User: The target is a bacterial HEPN domain-containing protein.

Target sequence: MNKTASIEWLTIAYHDLKSAQILFEANHFTDSIGNDLQQAIEKILKSIFAFKNKKIPKTHNLYELYILTEGLQLQENEINILDTATEYLKEDRYPNPNYILPPKKEIKGVMEFAEELFNIVCNMLGINKKEVIDN

Starting antibody Fv, with heavy (HC) and light (LC) chains each numbered sequentially: VH: QVQLVQSGAEVKKPGASVKVSCKGSGYTFANYNIHWVRQAPGQRLEWIGEIVPFTGKTYYNQKFKGRVTLTVDISASTAYMELSSLRSEDTAVYYCARFNQLTLTGDSLDVWGQGTLVTVSS VL: DVVMTQSPLSLPVTPGEPASISCRSSQSLLDFNGVLPLNWYLQKPGQSPQLLIYGASNRASGVPDRFSGSGSGTDFTLKISRVEAEDVGVYYCMQLLDKPYTFGQGTKVEIK

Reply: Every structure and binding effect here is a computed prediction, presumably a reasonable guess, and none is measured.

User: What's the binding verdict on HC Thr103Val?

Reply: Favorable: predicted binding is much stronger. In CDR-H3, the threonine hydrogen-bonds to target Asn119, rests against Ile133 and bonds through its backbone to Glu115. Valine gives up those contacts and packs against target Tyr14, Glu115 and Phe118. Trading a hydroxyl for a methyl keeps the size similar, so a compact nonpolar group probably suits these aromatic neighbors better. This variant becomes the reference.

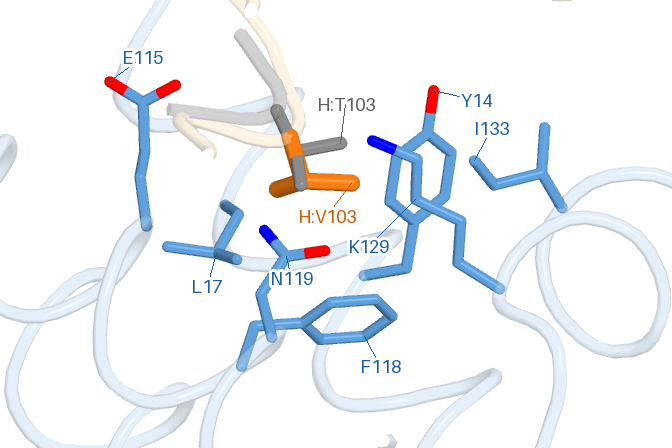
HC Thr103Val, with the old side chain in gray, the new one in orange and target residues, including Tyr14, Glu115, Phe118 and Asn119, in blue. Only one of the repeated predictions is pictured each time, with dashes for its possible hydrogen bonds; only those that persist from model to model count as bonds in the text.

User: Does HC Phe54Tyr with HC Gly56Asp bring about stronger binding than the reference has?

Reply: Yes, stronger binding is predicted. Both swaps lie in CDR-H2. The phenylalanine touches target Met124, while tyrosine touches Asn123 as well, and its more polar ring may suit that amide. HC position 56 has no lasting target contact as either glycine or aspartate. The swaps arrive together, so neither can take the credit alone, and both carry forward into the reference.

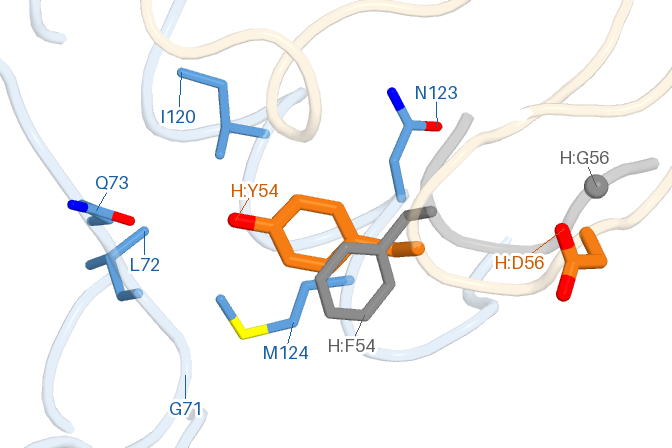
HC Phe54Tyr and HC Gly56Asp, shown with target Gln73, Ile120, Asn123 and Met124.

User: Is HC Asn100Lys harmful or helpful?

Reply: Helpful, according to the prediction. This CDR-H3 asparagine only grazes target Glu116, whereas the longer lysine lies against it. A positive charge plausibly suits this acidic stretch of helix, although no salt bridge appears. The lysine joins the reference.

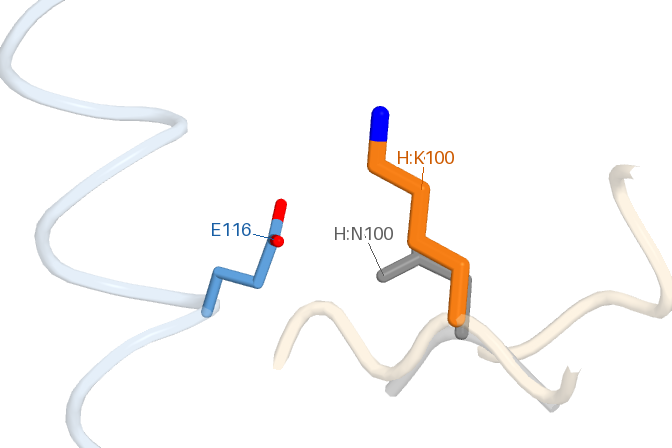
HC Asn100Lys, shown with target Glu116.

User: Is this binder improved by HC Tyr54Asn together with HC Leu104Glu?

Reply: It appears not; predicted binding worsens sharply. Asparagine loses the tyrosine's packing against target Asn123 and Met124. In CDR-H3, the leucine nestles among target Tyr14, Leu17, Lys18, Gln21 and Glu115. Glutamate gains a salt bridge to Lys18 and a hydrogen bond to Tyr14, but drops the packing with Leu17 and Glu115 and a backbone bond to Gln21.

Among other shifts, target Asn123 loses its contacts with HC Val52 and HC Gln101. The new polar bonds seem a poor trade for the lost packing, though the blame cannot be divided between the swaps. The reference stands.

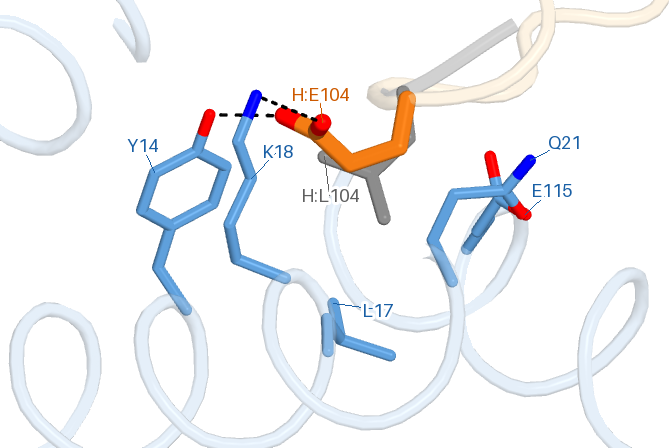
HC Leu104Glu, shown with target Tyr14, Leu17, Lys18, Gln21 and Glu115.

User: If the reference acquires HC Leu102His, which direction does binding move?

Reply: Downward, the prediction suggests. This CDR-H3 leucine lies across target Glu112, Glu115 and Glu116. Histidine adds a hydrogen bond to Glu116 but loses Glu112, and the backbone of HC Leu104 lets go of target Gln21. Leucine probably fits the glutamates' carbon stems better than a flat, polar ring does, and it stays.

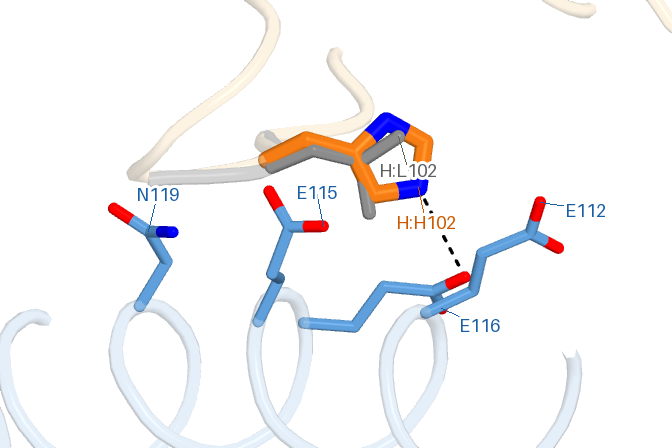
HC Leu102His, shown with target Glu112, Glu115 and Glu116.

User: What's the verdict on HC Asp107Ala?

Reply: Unfavorable: weaker binding is expected. The CDR-H3 aspartate forms a salt bridge with target Lys129, while alanine makes no stable contact. HC Gln101 now touches Lys129 but loses its hydrogen bonds to target Asn119 and Asn123, and HC Val103 leaves target Tyr14. New bonds from LC Asn33 to target Tyr14 and from LC Tyr54 to target Glu112 apparently cannot compensate. The charge pair may help position the whole loop, and the reference keeps it.

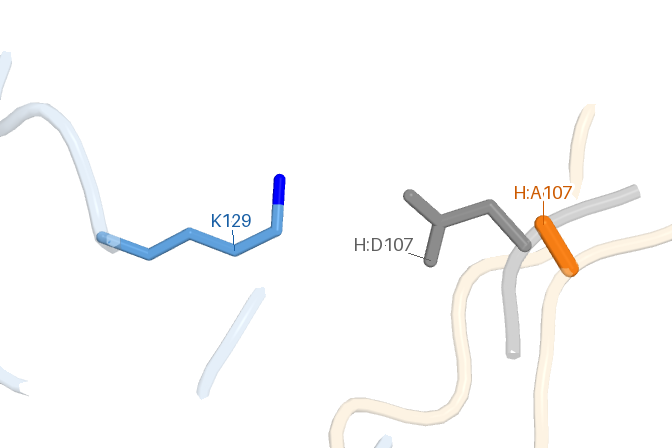
HC Asp107Ala, shown with target Lys129.

User: Does HC Leu102Ile give stronger binding than the reference?

Reply: No, modelled binding weakens. Isoleucine retains target Glu115 but loses Glu112 and Glu116, and the backbone of HC Thr105 no longer bonds to Glu115. Since it is as large and about as nonpolar as leucine, shape is the likely issue: branching closer to the backbone seems to fit this surface less well. The swap is dropped.

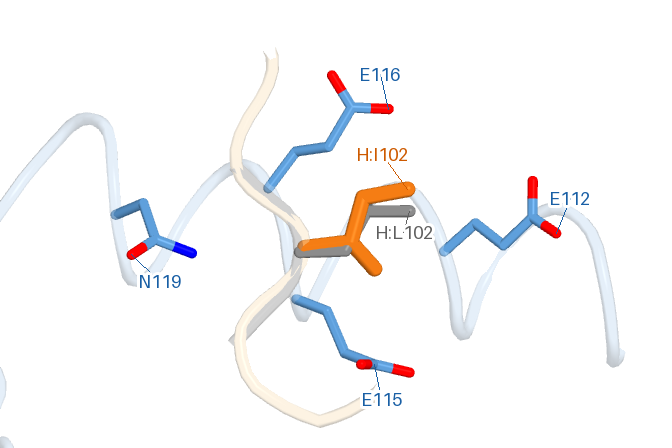
HC Leu102Ile, shown with target Glu112, Glu115 and Glu116.

User: Is HC Val103Ile harmful or helpful?

Reply: Neither, apparently; predicted binding is about the same. Isoleucine keeps valine's contacts with target Tyr14, Glu115 and Phe118 and also reaches Lys129 and Ile133. The site seems to have room for the extra carbon, but the added contacts bring no clear benefit. Valine remains in the reference.

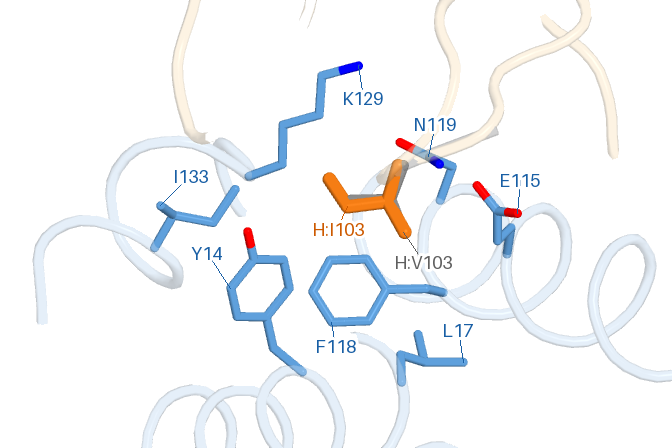
HC Val103Ile, shown with target Tyr14, Glu115, Phe118, Lys129 and Ile133.

User: Is the binder improved by LC Asn33Glu?

Reply: It appears not; computed binding hardly changes. This CDR-L1 asparagine leans on target Ile133, whereas glutamate merely brushes target Tyr14 and Lys18, without forming a salt bridge. That suggests the old contact contributes little and the new charge finds no firm partner. The reference is unchanged.

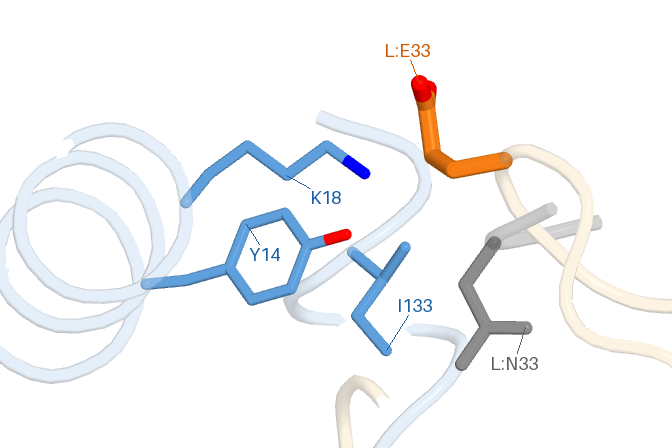
LC Asn33Glu, shown with target Tyr14, Lys18 and Ile133.

User: Suppose the reference acquires HC Thr28Met and HC Tyr32Phe. Which way does binding move?

Reply: Probably nowhere; the prediction stays about flat. Both swaps remove hydroxyls from CDR-H1. The threonine hydrogen-bonds to target Gln75 and the backbone of Gln73, while methionine packs along Gln73, Leu74 and Gln75. The tyrosine's hydrogen bond to target Glu116 likewise becomes a packing contact, and the backbone of HC Gly26 gains a bond to target Gln75. Gains may offset losses, though the separate effects are unknown. Neither swap is kept.

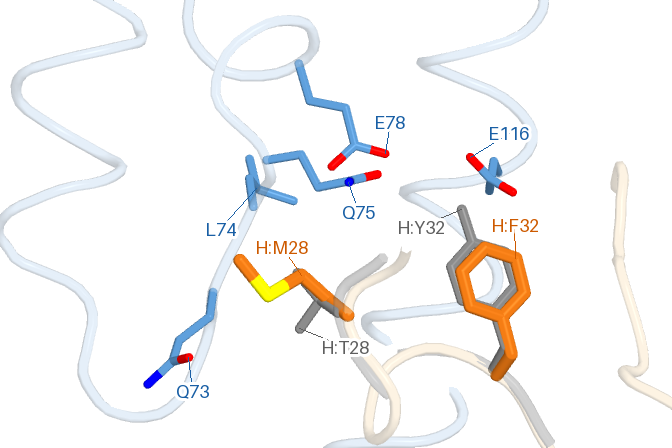
HC Thr28Met and HC Tyr32Phe, shown with target Gln73, Leu74, Gln75 and Glu116.

User: What's the binding verdict on HC Tyr54Arg?

Reply: Unfavorable: predicted binding is weaker. Arginine still touches target Met124 and adds a hydrogen bond to the backbone of Gly71, but it lacks the tyrosine's contact with Asn123. HC Val52 also leaves target Asn123, and HC Leu104 loses its backbone bond to target Gln21. An aromatic ring probably sits better on this patch than a flexible, charged chain. Tyrosine stays.

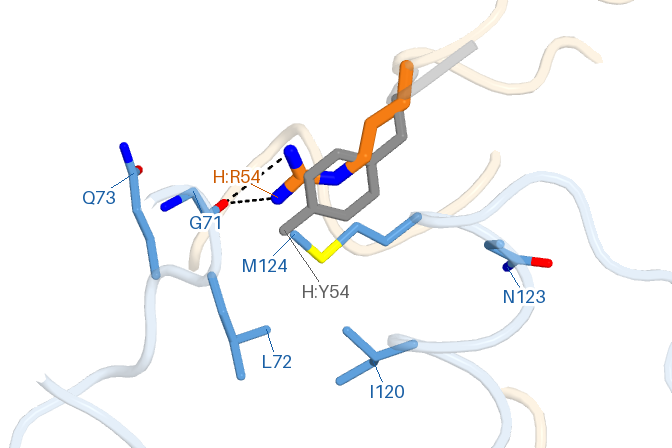
HC Tyr54Arg, shown with target Gly71, Asn123 and Met124.

User: Does HC Leu102Pro strengthen binding relative to the reference?

Reply: No, binding is expected to weaken. Proline touches only target Glu115, giving up leucine's reach to Glu112 and Glu116. HC Gln101 trades its backbone bond to target Asn119 for a side-chain one and loses its bond to Asn123, which HC Asn33 now engages. The HC Leu104 backbone also releases target Gln21. Proline's short, rigid ring probably both covers less surface and disturbs the loop, so leucine remains.

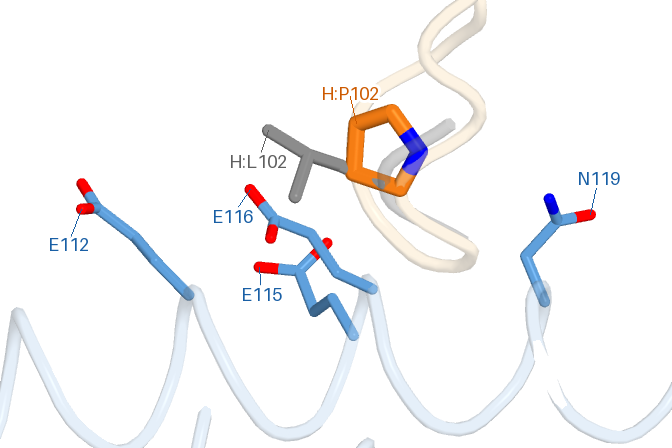
HC Leu102Pro, shown with target Glu112, Glu115, Glu116 and Asn119.

User: Is HC Val52Ile harmful or helpful?

Reply: Neither, going by the prediction. Valine and isoleucine both rest against target Asn123 from CDR-H2, and the extra carbon finds no new partner. Either branched, nonpolar side chain seems adequate, and the reference keeps valine.

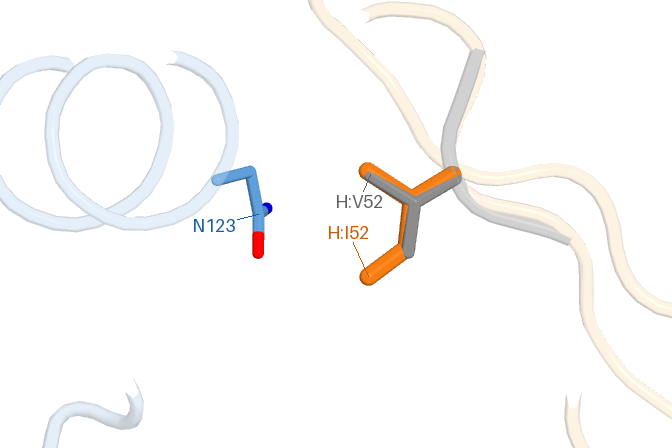
HC Val52Ile, shown with target Asn123.

User: Is the binder improved by HC Gln101Lys plus HC Val103Met?

Reply: It appears not; predicted binding is far worse. In the reference, the glutamine hydrogen-bonds to target Asn119 through its backbone and to Asn123 through its side chain, while the valine meets target Tyr14, Glu115 and Phe118. The variant cannot be placed reliably on the target, so contacts cannot explain the drop or single out either swap. Both are set aside.

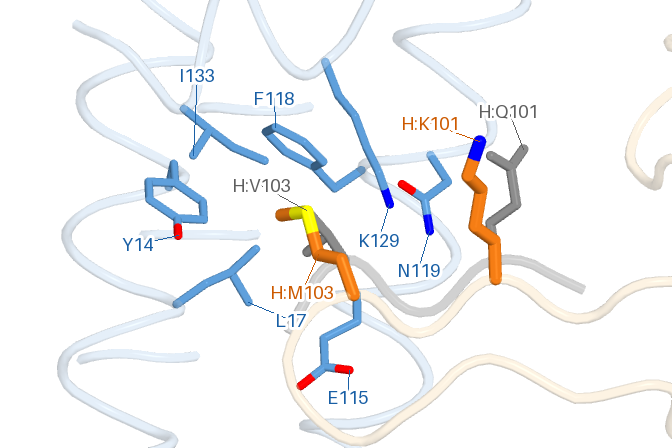
HC Gln101Lys and HC Val103Met, shown with target Tyr14, Glu115, Phe118 and Asn119.

User: If the reference takes on HC Val103Tyr, where does binding go?

Reply: Downward, most likely, and the predicted fall is large. Tyrosine touches target Tyr14, Lys129 and Ile133 and makes a backbone bond to Glu115, but loses valine's packing with Glu115 and Phe118. The salt bridge from HC Asp107 to target Lys129 disappears, as do the bonds from HC Gln101 to target Asn123 and from HC Leu104 to target Gln21. LC Asn33 and LC Tyr54 gain hydrogen bonds without rescuing the variant. The ring is probably too bulky for the loop to seat as before, and the reference holds.

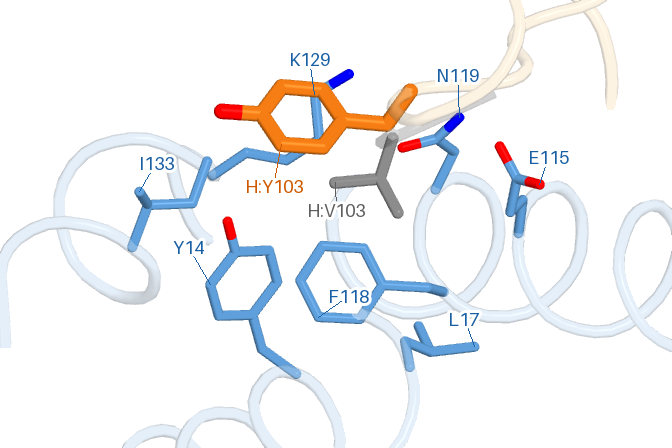
HC Val103Tyr, shown with target Tyr14, Glu115, Phe118, Lys129 and Ile133.

User: Which design ranks best overall?

Reply: The one carrying HC Phe54Tyr, HC Gly56Asp, HC Asn100Lys and HC Thr103Val. Its predicted binding is far stronger than the starting design's, and its interface is modelled with confidence.

Its sequence: VH: QVQLVQSGAEVKKPGASVKVSCKGSGYTFANYNIHWVRQAPGQRLEWIGEIVPYTDKTYYNQKFKGRVTLTVDISASTAYMELSSLRSEDTAVYYCARFKQLVLTGDSLDVWGQGTLVTVSS VL: DVVMTQSPLSLPVTPGEPASISCRSSQSLLDFNGVLPLNWYLQKPGQSPQLLIYGASNRASGVPDRFSGSGSGTDFTLKISRVEAEDVGVYYCMQLLDKPYTFGQGTKVEIK

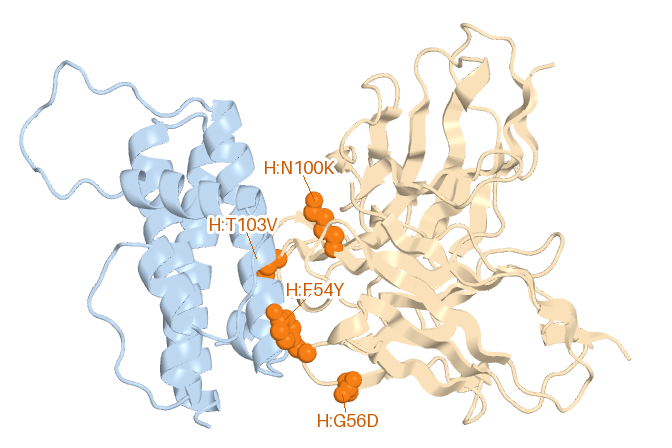
The whole final complex, with the target in pale blue, the binder in pale orange and the side chains that differ from the start as orange spheres.

User: What does this target want from a binder?

Reply: The predictions favor an interface built around CDR-H3. They prefer a compact, nonpolar valine or isoleucine at HC 103 beside target Tyr14 and Phe118, leucine at HC 102 across the target's glutamates, lysine at HC 100 by target Glu116, and aspartate at HC 107 paired with target Lys129. HC Gln101 and HC Leu104 also look worth keeping, though each is changed only alongside another swap.

In CDR-H2, the predictions favor an aromatic ring at HC 54 against target Met124, with tyrosine's advantage seen only together with HC Asp56. HC 52, LC 33 and the pair HC 28 and 32 tolerate the swaps tried.

The things to avoid are a polar or bulky side chain at HC 103, a different shape at HC 102, arginine at HC 54, loss of the HC 107 salt bridge and, less certainly, a charge at HC 101 or 104. On this target, a new hydrogen bond is seldom predicted to repay the loss of well-fitted packing.